A binder for this site on a DUF2267 domain-containing protein from Alphaproteobacteria had to cover a mixed surface: aromatic rings, methionine and small alanines on the helices, interspersed with polar side chains and bordered by loops offering backbone hydrogen bonds.

The target sequence: MTTNGLPVFDDTVQKTNIWLKELMERLNLESRQDAYRAFSVTLHALRDRLPVNTAAALAAQMPMLMRGIYYEGWKPSKCPTDDRTEEEFVDGLAAAFNFTEEDHEPKRIASAVFAVLMDKLSPGEVEHVQSCLPYHIKNLWPATPD

The starting binder, a 70-residue minibinder: SEIAEIFAELKEIMKEAFDDLQRLIEKYEKKGEDKEKLKQLKEALKILQPQFDEFERMEKELEELEEENH

Folding the sequences together gives this model.
Amino acid sequence: MTTNGLPVFDDTVQKTNIWLKELMERLNLESRQDAYRAFSVTLHALRDRLPVNTAAALAAQMPMLMRGIYYEGWKPSKCPTDDRTEEEFVDGLAAAFNFTEEDHEPKRIASAVFAVLMDKLSPGEVEHVQSCLPYHIKNLWPATPD
Amino acid sequence: SEIAEIFAELKEIMKEAFDDLQRLIEKYEKKGEDKEKLKQLKEALKILQPQFDEFERMEKELEELEEENH
């Protein structure tokens, strides 16, 4: 395949690889499959706790292939999912992660995915998404450094 | 091609979300409940449309490239 035939596709593949690599670095993962699973599980959990219009707007800033991961299995009619506590949210993530590498704390995995979002998306979109989340989920997002 | 199959799958994923959202919009319109929720659902559909159009455009461009090679 030549890159000259479809530059937009080459661009989204390159951007997706950059997202995967950044997450792997933040979590010290060597498995791309584990990084993919971390994105898939965490992005689905985030997506399902947002108002439907906010969930769609968030995806619009992602590379095309990341949007595919994000939208897979989305059923707007069954959202938003209701968690009462941080523990309920985190326990749901823990059940889904099932890493092949060294065990990682579910909160740390989710926070790393959120850090990638903060790094790659516009600050205004990140602030809007955070404003739509319950405190116990918002609290998992990394603080903005001074 | 393998790339064309990727975009076809992405379109199918988006179509499933579109269909679910449209059915939900029809449900809220029929019952007349919670007009604020209905606004949010319709806004979501408007946001999804250009994303779906982008995947469709990419699929078409691949098909045109394959035809030019014949």

None of these binders was made or tested, so structures and binding effects alike are predictions. Two binder helices lay against the target, and each variant was built on the incumbent, the best design up to that point.

The first variant changed leucine 48 to phenylalanine and glutamine 51 to methionine. Leu48 lay against the target's Ala56, Tyr71 and Trp74, while Gln51 touched Ala60 and hydrogen-bonded to Tyr71 and the Ala56 backbone. Predicted binding fell sharply. Phe48 kept the same neighbors, but Met51 only rested on Tyr71. Losing the hydrogen bonds was a plausible cause, though the bulkier ring may have contributed.

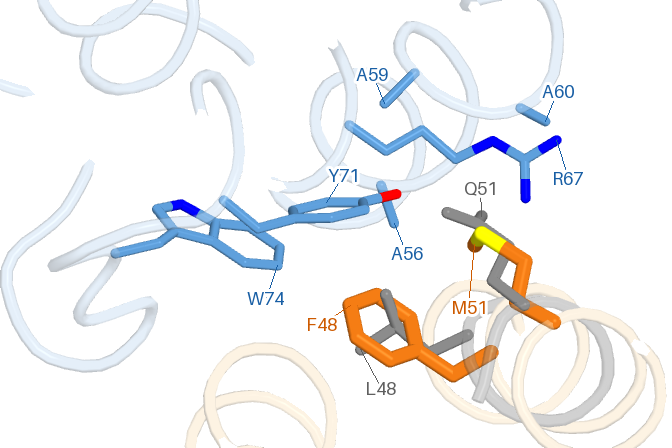
Glutamine 51 to methionine and leucine 48 to phenylalanine near the target's Ala56, Tyr71 and Trp74, with old side chains gray, new ones orange and target residues blue. The close-ups each come from a single predicted structure, whose polar contacts are dashed; the discussion ignores those that don't recur across predictions.

Changing glutamate 43 to serine shortened a side chain that hydrogen-bonded to the target's Asn53. The modelling placed this variant about level with the incumbent. Ser43 hardly reached Asn53, suggesting that the bond was worth little.

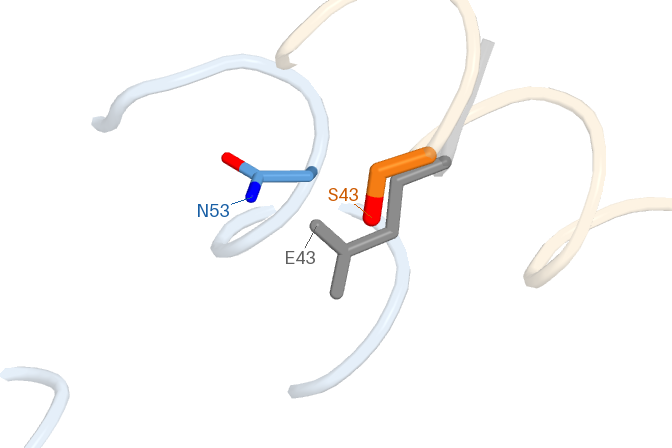
Glutamate 43 to serine, beside the target's Asn53.

Isoleucine 13 to aspartate came with alanine 44 to valine. Ile13 contacted the target's Tyr71 and Glu72, and Ala44 sat against Val52 and Asn53. The variant was predicted to bind less strongly. Asp13 touched only Glu72, pairing like charges. Val44 kept its partners, but nearby binder residues 40, 41 and 43 lost contacts, perhaps through crowding. Either mutation could have been responsible.

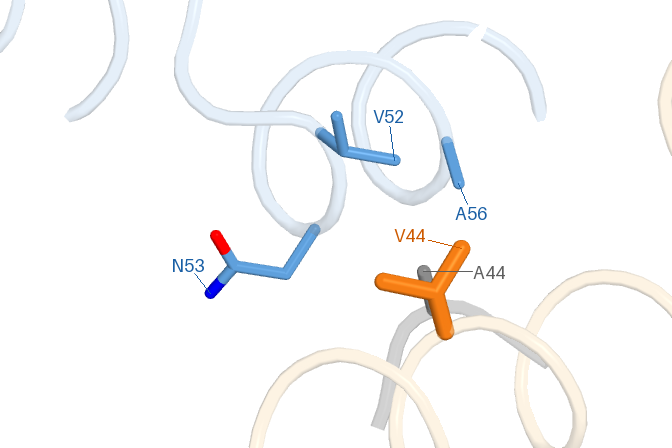
Alanine 44 to valine, with the target's Val52, Asn53 and Ala56.

Aspartate 20 to methionine was paired with alanine 44 to threonine, again beside the target's Val52 and Asn53. Asp20 lay along the Lys75–Pro76–Ser77 loop, hydrogen-bonding to the side chain and backbone of Ser77. Weaker binding was expected of this variant. Met20 made no hydrogen bond to the loop, while Thr44 gained one to the Asn53 backbone and the binder's Leu41 lost Val52. An unanchored loop or a crowded position 44 could explain the decline.

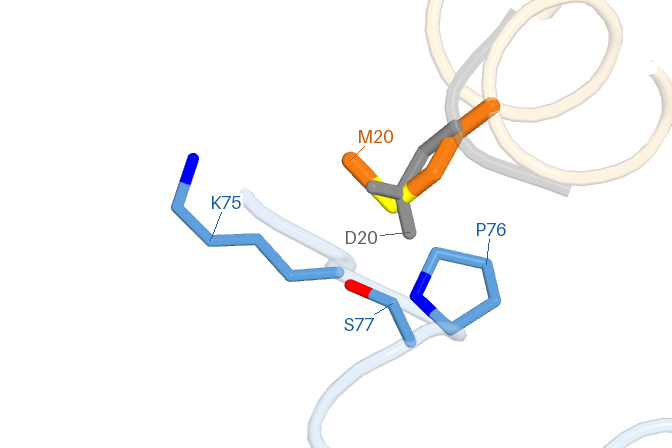
Aspartate 20 to methionine, against the target's Lys75, Pro76 and Ser77.

Isoleucine 13 to arginine put a positive charge where the binder touched the target's Tyr71 and Glu72. Here, computed binding stayed roughly where it was. Arg13 formed a salt bridge with Glu72 and a hydrogen bond to the Gly68 backbone but left Tyr71, apparently an even trade.

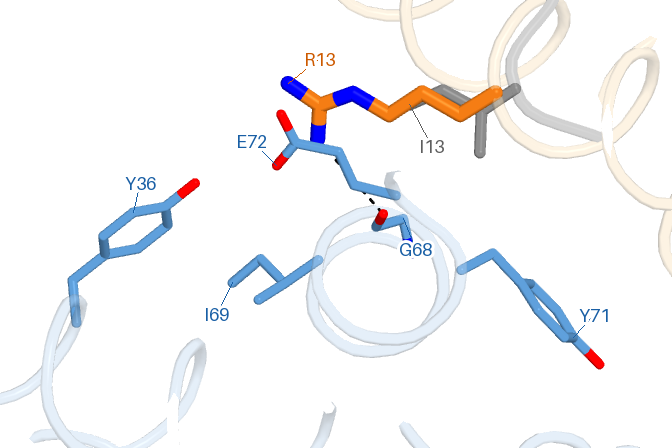
Isoleucine 13 to arginine, near the target's Gly68, Tyr71 and Glu72.

Lysine 37 to leucine accompanied glutamate 54 to leucine. Lys37 grazed the target's Cys79 and Pro80, while Glu54 touched Met64 and formed a salt bridge with Arg67. Predicted binding went down. Leu37 found no stable contact, Leu54 kept only Met64, and the binder's Met58 lost that same methionine. Leaving Arg67 without its polar partner may have been costly, although neither mutation was tried alone.

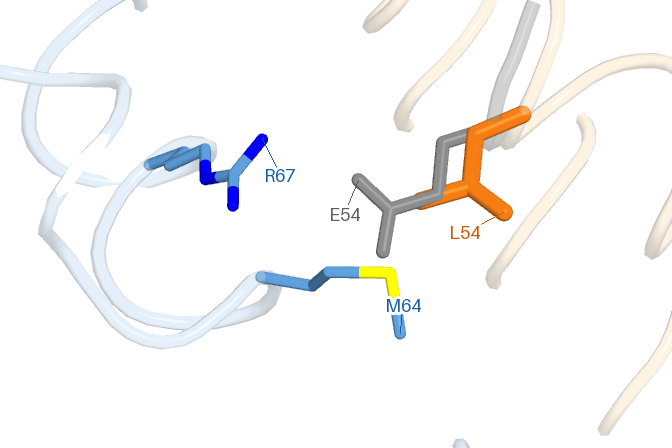
Glutamate 54 to leucine, with the target's Met64 and Arg67.

Leucine 24 to phenylalanine, beside the target's Ser77, was combined with glutamate 54 to glutamine, at the salt bridge to Arg67. The calculation put the pair about even with the incumbent. Phe24 added contact with Pro76, and Gln54 hydrogen-bonded to Arg67. A neutral partner may have sufficed for the arginine, unless the new ring masked a loss.

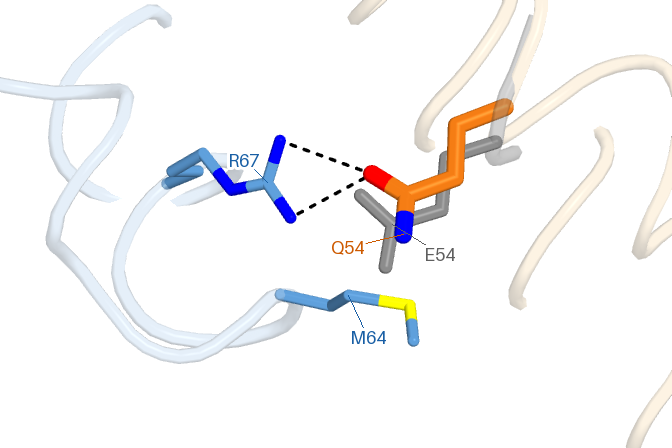
Glutamate 54 to glutamine, with the target's Met64 and Arg67.

Isoleucine 47 to alanine and leucine 65 to methionine altered separate patches: Ile47 covered the target's Asn53, Ala56 and Ala57, and Leu65 met Gly5. The variant was modelled to bind about as strongly as the incumbent. Ala47 retained only Ala56, and Met65 shifted to the target's Leu6. Bulk at 47 seemed dispensable, at least in this pairing.

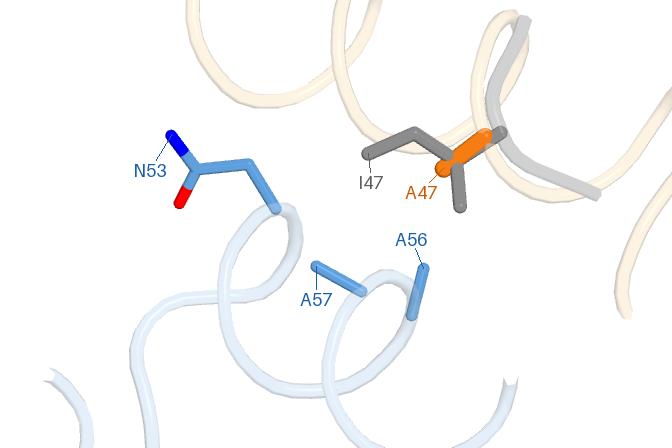
Isoleucine 47 to alanine, facing the target's Asn53, Ala56 and Ala57.

Glutamate 43 to aspartate kept the charge but shortened the side chain bonded to the target's Asn53. Binding was expected to be on par with the incumbent's. Like serine, aspartate only brushed Asn53, again suggesting an optional hydrogen bond.

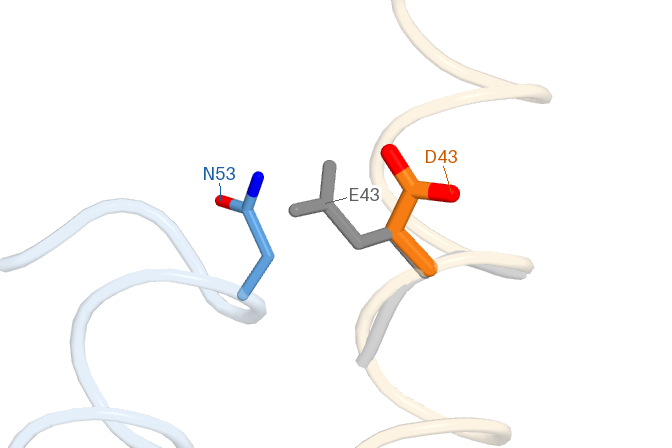
Glutamate 43 to aspartate, beside the target's Asn53.

Aspartate 20 to glutamine replaced the acid bonded to the target's Ser77 with a longer, neutral amide. Predicted binding improved, and this variant became the incumbent. Gln20 gave up Ser77 and hydrogen-bonded to the Trp74 backbone, probably as a donor, a role that neither aspartate nor methionine could fill. The binder's Leu21 gained Trp74, Leu24 gained Pro76, and Lys37 bonded to the Cys79 backbone, while Leu48 lost Ala56 and Trp74. A better fit along the loop likely outweighed those losses.

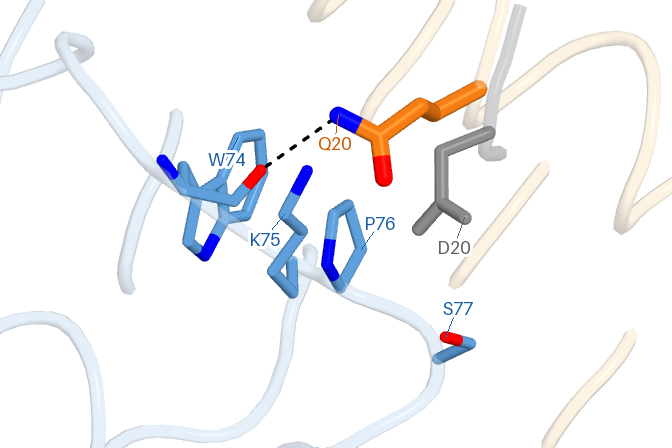
Aspartate 20 to glutamine, along the target's Trp74, Lys75, Pro76 and Ser77.

With Gln20 in place, methionine 14 to isoleucine was tried alongside alanine 44 to methionine. Met14 rested on the target's Tyr71, and Ala44 on Val52 and Asn53. Computed binding dropped steeply. No reliable bound arrangement emerged, so there were no new contacts to read. Every enlargement of Ala44 had accompanied a decline, hinting at limited room, but always alongside another mutation.

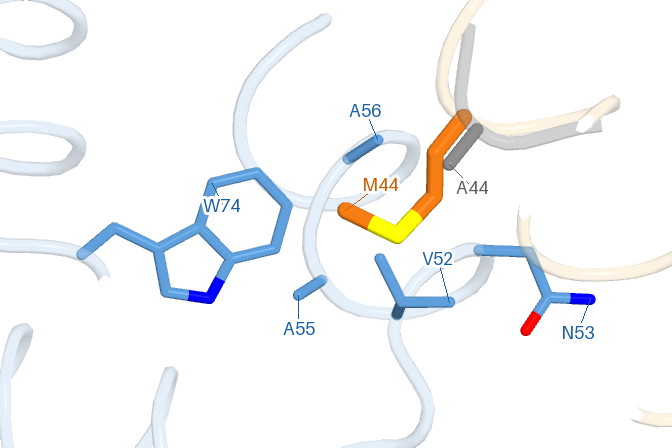
Alanine 44 to methionine, overlaid on the earlier design's pose near the target's Val52, Asn53 and Trp74.

Isoleucine 47 to asparagine, over the target's Ala56 and Ala57, came with leucine 62 to tryptophan, against Leu6. The prediction left this variant about level with the incumbent. Both positions kept their partners, and Asn47 added a hydrogen bond to the Asn53 backbone. That may have been offset elsewhere, as the binder's Phe7 lost Met64 and Leu10 lost Gly68.

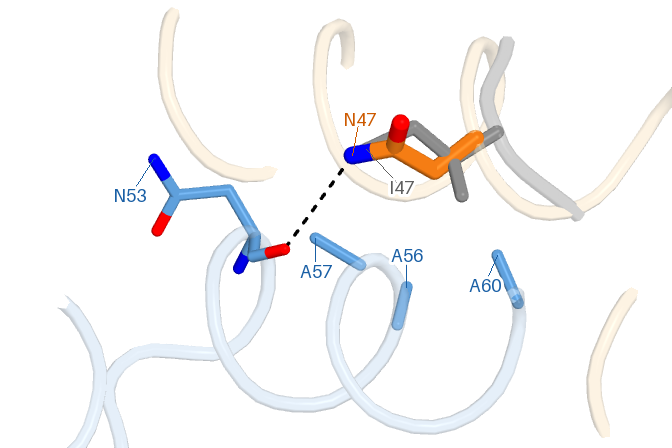
Isoleucine 47 to asparagine, near the target's Asn53, Ala56 and Ala57.

Glutamine 20 to aspartate and glutamate 43 to lysine replaced the residues hydrogen-bonded to the target's Trp74 backbone and Asn53, respectively. The variant was predicted to bind less strongly. Asp20 returned to Ser77, the loop contacts gained by binder residues 21, 24 and 37 disappeared, and Lys43 merely touched Asn53. Since position 43 had tolerated other changes, the reversion was the likelier cause.

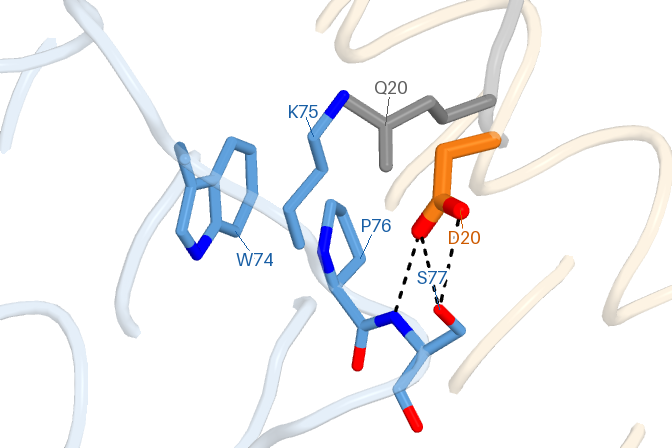
Glutamine 20 to aspartate, along the target's loop from Trp74 to Ser77.

Isoleucine 3 to proline was joined by glutamate 61 to leucine. Ile3 contacted the target's Phe9, and Glu61 just skimmed Leu6. Stronger binding was expected, making this the new incumbent, with both mutations carried forward. Pro3 kept Phe9 and Leu61 settled against Leu6; the binder's Leu62 also reached Phe9, and Phe55 gained Arg67 as Gln51 lost it. Leucine plausibly suited this greasy patch better than a charge, and proline is often comfortable at a helix start, but their shares could not be separated.

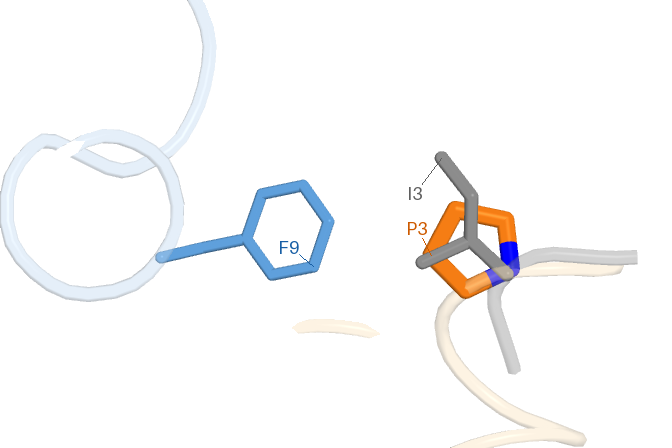
Isoleucine 3 to proline, against the target's Phe9.

Phenylalanine 7 to asparagine removed a ring nestled among the target's Phe9, Met64 and Leu65. Modelled binding remained much the same. Asn7 scarcely touched Met64, while the binder's Ile6 picked up Phe9 and Leu10 reached the target's Leu65. Those neighbors may have compensated, though the contacts did not fully explain the tolerance.

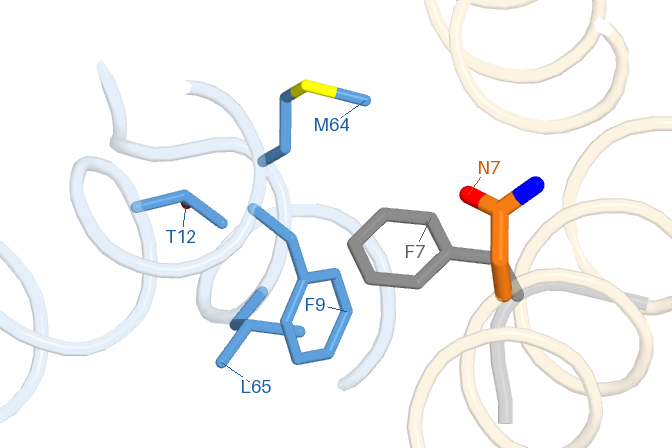
Phenylalanine 7 to asparagine, among the target's Phe9, Met64 and Leu65.

Leucine 48 to valine trimmed a side chain that by then contacted only the target's Tyr71. Predicted binding stayed put. Val48 still reached the ring, so a smaller hydrophobic group appeared sufficient.

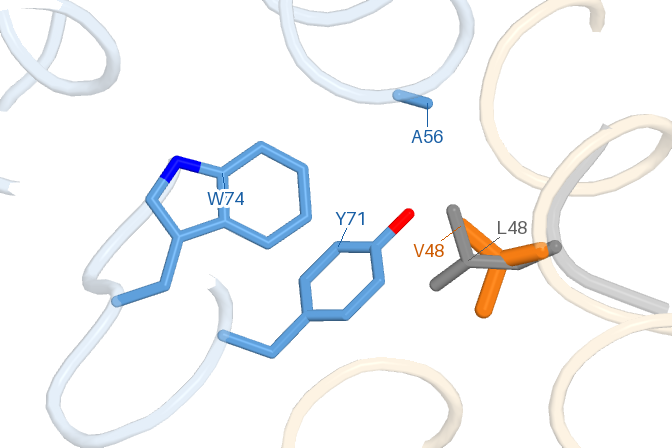
Leucine 48 to valine, with the target's Ala56, Tyr71 and Trp74.

The best design overall carried isoleucine 3 to proline, aspartate 20 to glutamine and glutamate 61 to leucine. It was predicted to bind better than the start, with a confidently modelled interface.

Its sequence: SEPAEIFAELKEIMKEAFDQLQRLIEKYEKKGEDKEKLKQLKEALKILQPQFDEFERMEKLLEELEEENH

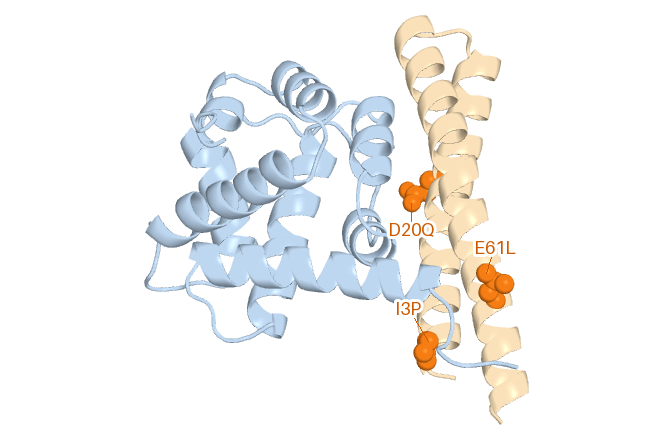
The final complex, with the target pale blue, the binder pale orange and side chains that differ from the start shown as orange spheres.

Taken together, the predictions favored a binder that gripped the target's loop and covered its hydrophobic patches. The clearest preference was glutamine at binder position 20, bonded to the Trp74 backbone, with Leu21 and Leu24 alongside. Nonpolar residues at 3, 58, 61 and 62 covered the target's Leu6 and Phe9, while Met14 and a modest hydrophobic side chain at 48 met Tyr71.

Paired mutations gave more tentative support to keeping Gln51 bonded to the target's Tyr71 and Ala56, a polar partner for Arg67 at 54, and a small alanine at 44. Binder positions 7, 43 and 47 were forgiving, and 13 accepted arginine. The choices to avoid, on the same evidence, were an acid at 13 facing Glu72, extra bulk at 44, and purely hydrophobic replacements for the polar contacts at 20, 51 and 54.